Engineer: The target is the ATP-binding protein of an ABC transporter, or one domain of it: MKVDVLRSKIGIVNQESILFNGTVAENISFGKPDATREEIIEAAKIANAHKFIEELENGYDTQIGERGNKLSGGQKQRVSIARAILKNPDILILDEATSALDTESEKLVQEALNKLMADRTSLVIAHRLSTIRNADEIIVLSKGEIIERGTHEALLSKGGTYAYLSSLQGIS

The starting design is a 79-residue minibinder: MSEEELEELENEYFFIVIKRPPDESEESEENLRILREAIDKLDVEFTGPPELNTSAEILEFATNFIRERMEEEEEEEEQ

Modelled complex:
């Protein structure tokens, strides 16, 4: 199998969403170069990006990236989510971080991430207890070390660090 | 516990999770095994307290491992 086919099987979304120099449309279609404008728009709608893209001076033809229009962190992240939706990967690797976003952007990003993850096997750096609780396996890291692994129920039964952190969220 | 103390505690930990879709396809199961292997390899590679490990470094490591693993699997199938 060719390397290009193998690379199409993995989708990546992270908080430091790297946008390439080019238009919004080019950034979204990076993983599917033959995508039609309609397919690009549909991916953007699923990612909750369509509305802000239409508000840009040149819409989907707006130049972005290091030298182009400045997008907020939440806007960059939703463009990256649209890119992943359009690519339609078999395996998703993502960072769920939204801590640098305002409340409205945080909501829009989280909704888009949930849609992206719904039908795909994923490895997630998780920041939401709801994401963590429902996982098939949870890996707890502290200071660069894996200190616990298991399901929500198993880790609660052990009464270790995960159980303690979970109880603090329930108390507060 | 004060809000300050709770915030510091939450900042000391972060979580990697593995999720599968609700289907039970063989592809979904194989993908899950590959992700678990990536975590097992991460555990070996990150022994000790590397204070500078970031989410970006973890994502890059996992991505590279998974890509290599899928390439190996497809070569074996072609035999």
């Amino acid at each position: 199998m060719k390397v290009d086919v193998l690379r199409s099987k993995i989708g990546i979304v992270n908080q430091e969403s790297i946008l390439f120099n080019g238009t919004v449309a080019e950034n979204i279609s990076f993983g599917k170069p033959d995508a039609t404008r309609e397919e690009i728009i549909e991916a953007a709608k699923i990612a909750n990006a369509h509305k802000f893209i239409e508000e840009l001076e040149n819409g989907y033809d707006t130049q972005i990236g290091e030298r182009g229009n400045k997008l907020s962190g939440g806007q960059k992240q939703r463009v990256s989510i649209a890119r992943a939706i359009l690519k339609n990967p078999d395996i998703l690797i993502l960072d769920e971080a939204t801590s640098a976003l305002d409340t409205e952007s945080e909501k829009l990003v989280q909704e888009a991430l949930n849609k992206l993850m719904a039908d795909r096997t994923s490895l997630v750096i998780a920041h939401r207890l709801s994401t963590i609780r429902n996982a098939d396996e949870i890996i707890v890291l502290s200071k660069g070390e894996i200190i616990e692994r298991g399901t929500h129920e198993a880790l609660l039964s052990k009464g270790g660090t995960y159980a303690y952190l979970s109880s603090l969220q329930g108390i507060s | 516990m004060s809000e300050e103390e709770l915030e510091e505690l939450e900042n000391e930990y972060f979580f990697i999770v593995i999720k599968r879709p609700p289907d039970e396809s063989e592809e979904s199961e194989e993908n899950l095994r590959i992700l678990r292997e990536a975590i097992d390899k991460l555990d070996v590679e990150f022994t000790g307290p590397p204070e500078l490990n970031t989410s970006a470094e973890i994502l890059e490591f996992a991505t590279n491992f998974i890509r290599e693993r899928m390439e190996e699997e497809e070569e074996e199938e072609e035999q």

Where does it sit?

Analyst: Every structure and outcome here is a computed prediction, not a measurement. The binder's strand, Phe14 to Lys19, lies between two target strands, making backbone hydrogen bonds along target Ser122 to Ala126 and Asp136 to Leu141. Its first helix rests near target Leu165, its second reaches target Leu123 and Ile139, and its third covers target Ile12, Ile93 and Ile125. This design begins as the current lead.

Engineer: Should I prioritize V17L when choosing binders to make?

Analyst: No, predicted binding falls. In the binder's strand, leucine keeps valine's backbone bond to target Val124 and the same hydrophobic neighbours, including target Ile132 and Ile138. Binder Arg20 even gains a salt bridge to target Asp136. The contacts don't explain the decline, though the larger side chain may crowd the site.

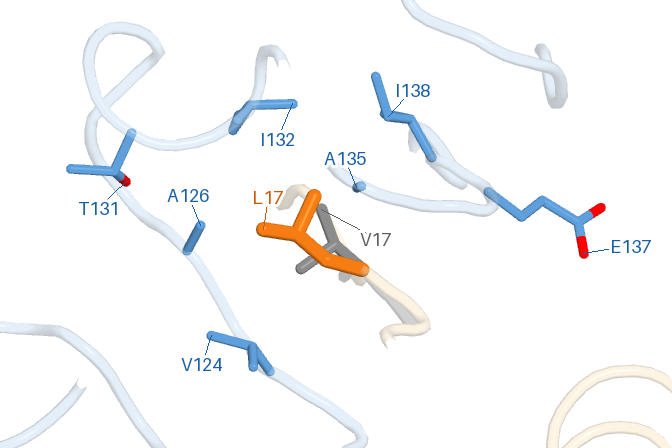
V17L, old side chain in gray and new in orange, with target residues including Val124, Ile132 and Ile138 in blue. Throughout, dashed lines are the polar contacts of just the one model drawn; the text goes by what most predictions agree on, which may be fewer bonds.

Engineer: How does V17Y/I18H/T63V affect the thermodynamic favourability of binding?

Analyst: It drops sharply in the prediction. Binder Tyr17 hydrogen-bonds to target Thr131 but leaves Ala126. Next along the strand, His18 trades hydrophobic contact with target Ile139 for a hydrogen bond to Glu137, while Val63 in the binder's third helix adds target Ile93. Bulky polar groups may suit the enclosed strand poorly, but this round can't separate the mutations.

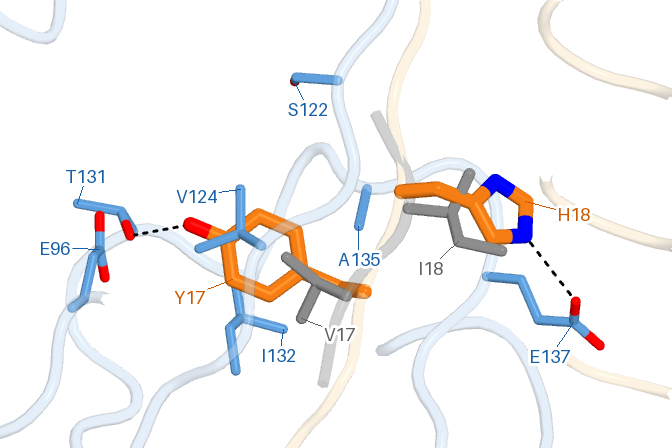
V17Y/I18H with target Val124, Thr131, Ile132 and Glu137.

Engineer: Does L9W/I16Y/L32N make this a weaker binder?

Analyst: Yes, it is predicted to be far weaker, and no reliable bound arrangement emerges. In the current lead, binder Leu9 lies against target Tyr164 and Leu165, binder Ile16 nestles among target Leu123, Ile139 and Leu141, and binder Leu32 only grazes target Thr121. Tyrosine may fit that hydrophobic cluster badly, but that remains conjecture.

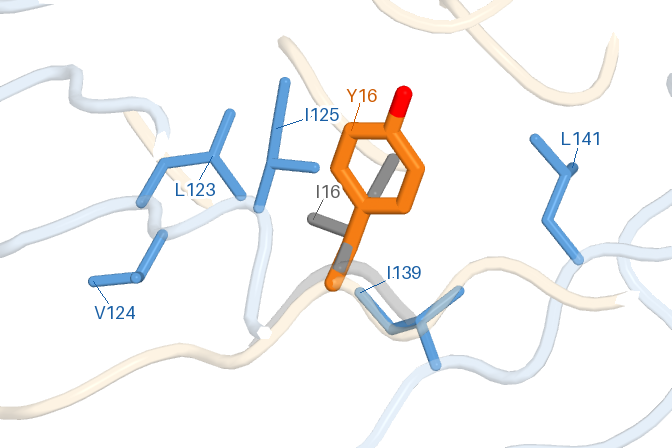
I16Y with target Leu123, Ile139 and Leu141.

Engineer: Is binding impaired by L6W/F14W/L35H?

Analyst: Yes, modelled binding is impaired. The tryptophans, in the first helix and strand, add target Gln169 and His127 respectively. In the binder's second helix, His35 gives up target Thr121, Ser122 and Leu123 and sits by Asp90 and Ile91. Losing leucine's hydrophobic fit may outweigh the additions.

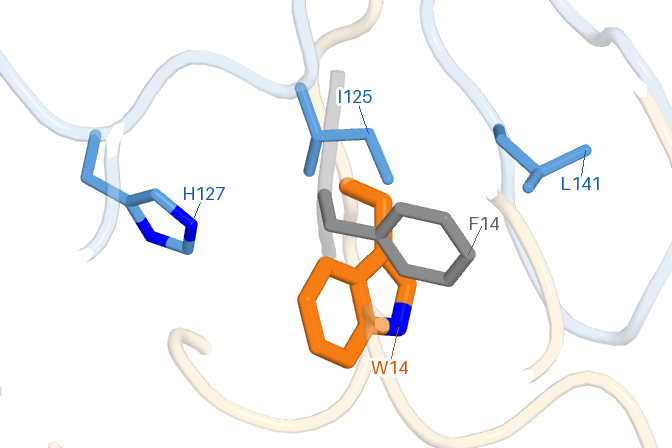
F14W with target Ile125, His127 and Leu141.

Engineer: My colleague thinks L9F binds more poorly than the current lead. Is that true?

Analyst: No, predicted binding is comparable. Phenylalanine meets target Tyr164 and Leu165 just as leucine does, so the ring seems to add little. The starting design remains the current lead.

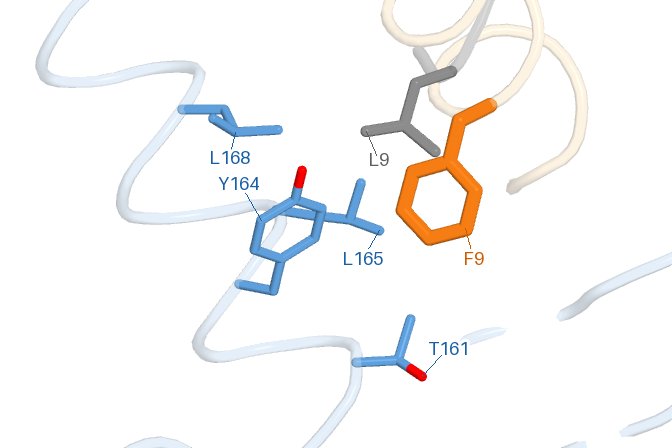
L9F with target Tyr164, Leu165 and Leu168.

Engineer: Is P21Y/A62F/E78F enhancing, neutral or detrimental for affinity?

Analyst: Enhancing, by prediction, and all three mutations carry forward. In the binder's loop after the strand, Tyr21 stays against target Asp119 and Arg120 and gains a backbone hydrogen bond to Thr121. Unlike proline, it has a backbone NH to offer. In the binder's third helix, Phe62 rests on target Leu123, which alanine hardly reaches, and Phe78 replaces a hydrogen bond to target Met1 with packing. Any of these could contribute.

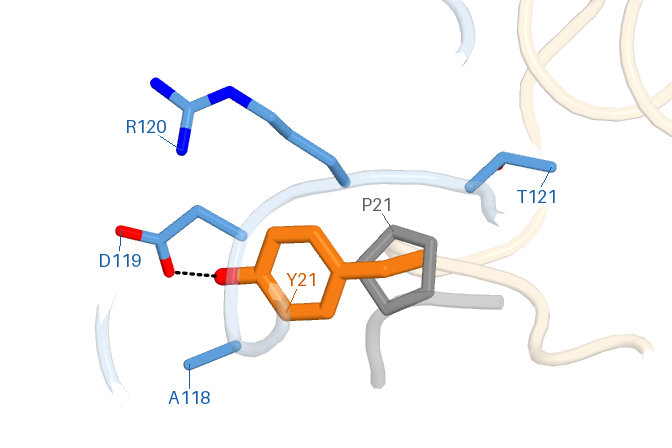
P21Y with target Asp119, Arg120 and Thr121.

Engineer: Does M1G deserve priority?

Analyst: Not particularly; expected binding is about the same, so it isn't kept. The binder's first residue loses its hold on target Leu168, suggesting that this peripheral contact matters little.

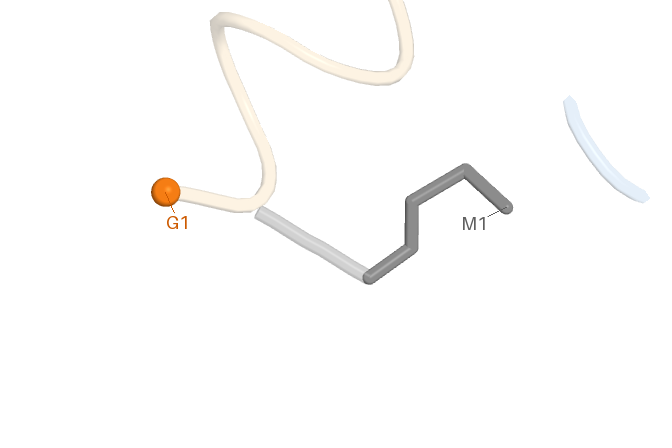
M1G, with the old binder laid onto the new pose and no target residue near enough to draw.

Engineer: What does F14L/E27L/L59D do to the favourability of binding?

Analyst: Computed favourability falls steeply, and the binder can't be placed with confidence. Beforehand, binder Phe14 pairs its backbone with target Leu141, binder Glu27 sits near the like-charged target Asp90, and binder Leu59 touches target Ile93, Asp95 and Ile125. Aspartate at 59 would put a negative charge among hydrophobic groups and beside another acid, a plausible but unproven cause.

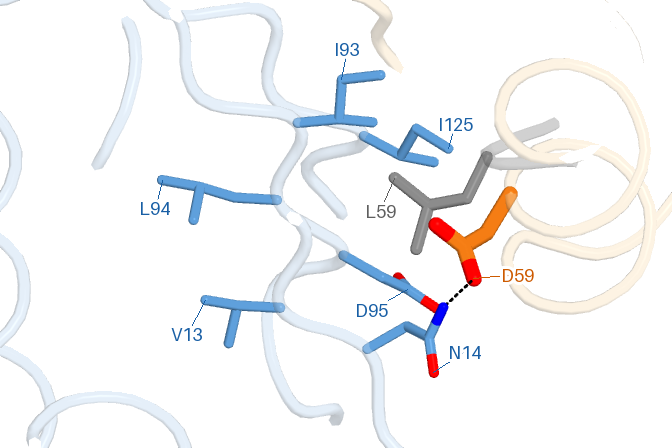
L59D with target Ile93, Asp95 and Ile125.

Engineer: Does I39V/L42F/D43F weaken binding?

Analyst: Yes, it is predicted to. These second-helix positions keep their partners: target Ile139 and Arg149 for position 39, Leu141 and Ile146 for 42, and Ile146 for 43. The contacts offer no clear explanation.

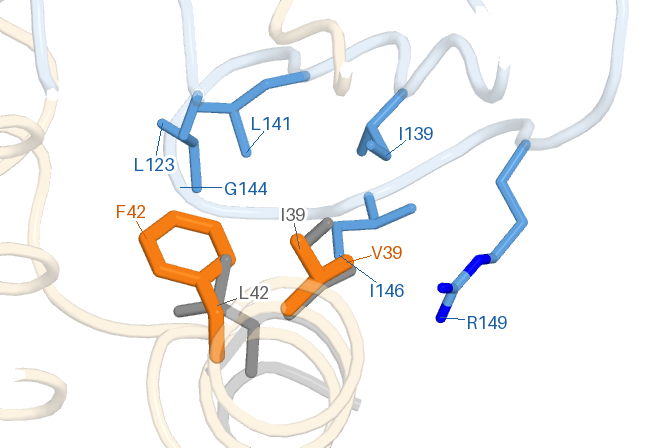
I39V/L42F with target Ile139, Leu141, Ile146 and Arg149.

Engineer: Does L9E/E10S/F15Q impair binding?

Analyst: No, modelled binding is preserved, and the current lead stays. Binder Glu9 leaves target Leu165 to hydrogen-bond with Tyr164, while position 10 remains marginal. Binder Gln15 keeps the backbone bond to target Ala126 and touches Ile132 and Leu165, but loses Val140 and Tyr162. The ring seems dispensable, unless the other mutations compensate.

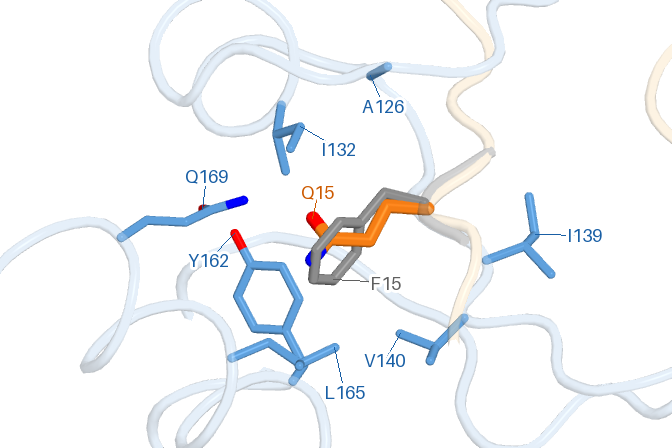
F15Q with target Ala126, Ile132, Val140, Tyr162 and Leu165.

Engineer: My colleague expects F15V/F62L/E74L to bind more poorly than the current lead. Your opinion?

Analyst: Predicted binding is comparable, and nothing carries forward. Binder Val15 trades phenylalanine's broad packing for target Leu129 alone, yet retains the backbone bond, which may matter more. Binder Leu62 and Leu74 still meet target Leu123 and Leu6 respectively.

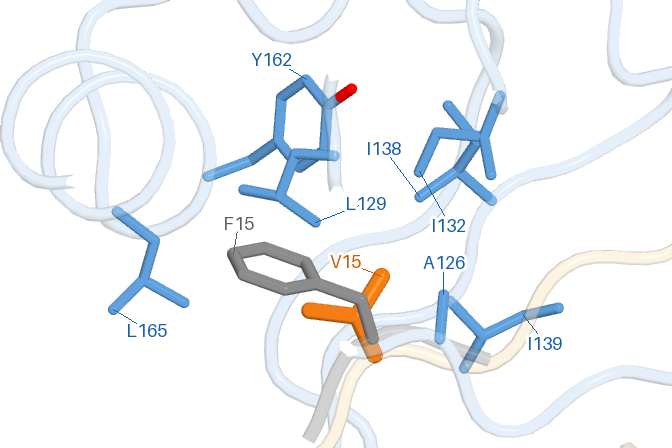
F15V with target Ala126, Leu129 and Ile132.

Engineer: How would you classify Y21F?

Analyst: Neutral for computed affinity, so tyrosine stays. Phenylalanine keeps target Asp119 and Arg120 as neighbours and the backbone bond to Thr121, implying that the hydroxyl contributes little.

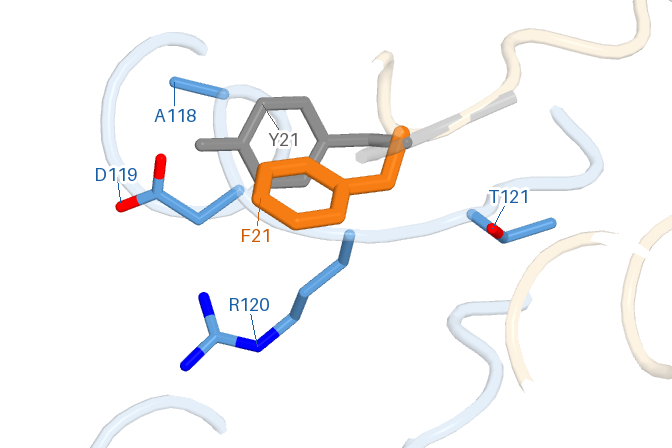
Y21F with target Asp119, Arg120 and Thr121.

Engineer: Should I prioritize V17G?

Analyst: Yes, predicted binding rises, and this becomes the current lead. Glycine keeps the backbone bond to target Val124 but gives up all of valine's packing. Nearby, binder Tyr13 gains target Val140 and Ile147, and binder Phe15 shifts from target Ile132 to Leu129. Since the leucine and tyrosine variants both fare worse, I infer that space is tight and removing the side chain lets the strand settle.

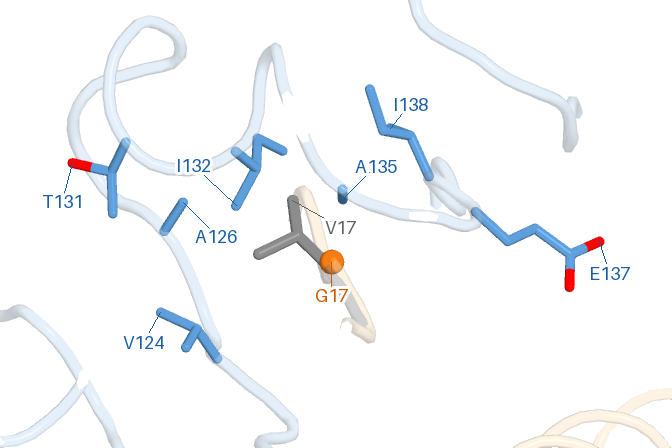
V17G with target Val124, Ala126, Ile132 and Ile138.

Engineer: How does the favourability of binding respond to E27L/L35F/L59Y?

Analyst: It is predicted to fall a long way. Binder Leu27 removes a like-charge pairing with target Asp90, and binder Phe35 extends beyond target Leu123 to Ile91, Thr121 and Ser122. Binder Tyr59 spreads onto target Ile12 and Val13 and hydrogen-bonds to the Asn14 backbone. These apparent gains don't explain the result, though the rings might displace the helices.

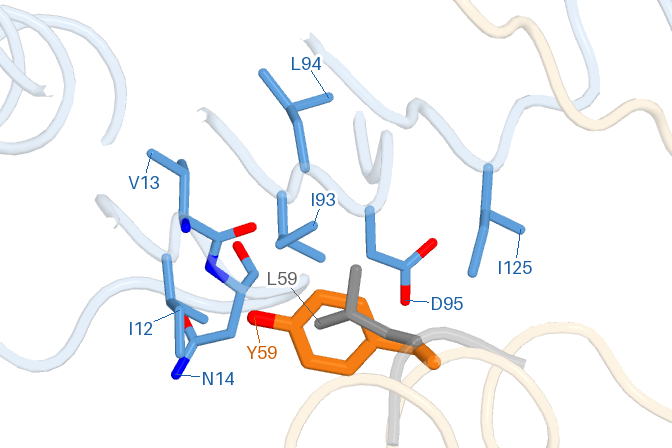
L59Y with target Ile12, Asn14, Ile93 and Ile125.

Engineer: Does F15I/I39F/S55R make a weaker binder?

Analyst: No, a stronger one in the prediction, and the mutations are kept. Binder Ile15 retains phenylalanine's partners and adds target Ile132, while binder Phe39 adds target Glu137 alongside Ile139. In the binder's third helix, Arg55 turns serine's hydrogen bond with target Asp95 into a salt bridge and reaches the backbone of target Ile125 and Ala126. A long, positive side chain seems suited to that spot, though its share isn't isolated.

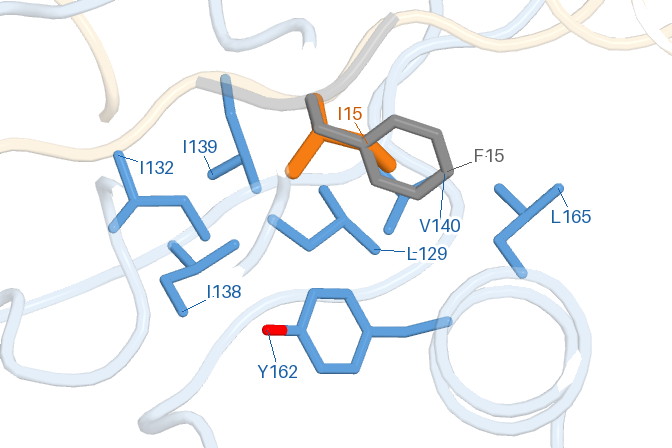
F15I with target Leu129, Ile132, Val140, Tyr162 and Leu165.

Engineer: Which design is best overall?

Analyst: The one carrying F15I/V17G/P21Y/I39F/S55R/A62F/E78F, with a confidently modelled interface and far better predicted binding than the start: MSEEELEELENEYFIIGIKRYPDESEESEENLRILREAFDKLDVEFTGPPELNTRAEILEFFTNFIRERMEEEEEEEFQ

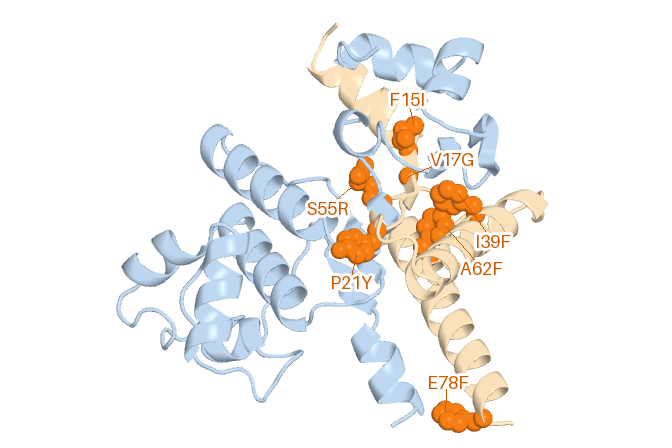
The final complex, target in pale blue and binder in pale orange, with side chains that differ from the start as orange spheres.

Engineer: What does this target want from a binder?

Analyst: The predictions favour a strand at binder positions 14 to 19, backbone-paired on both sides, with aliphatic residues at 16 and 18 and glycine at 17. Position 15 is more tolerant, with isoleucine in the best design. They also favour designs combining either tyrosine or phenylalanine at 21, hydrophobic residues at 39 and 62, and arginine at 55 facing target Asp95, while keeping leucine at 35 and 59.

They disfavour extra bulk at 17. Designs with tyrosine at 16, histidine at 18, rings at 35, or aspartate or tyrosine at 59 also fare poorly, though always alongside other mutations. Added contacts alone are a poor guide to predicted binding here.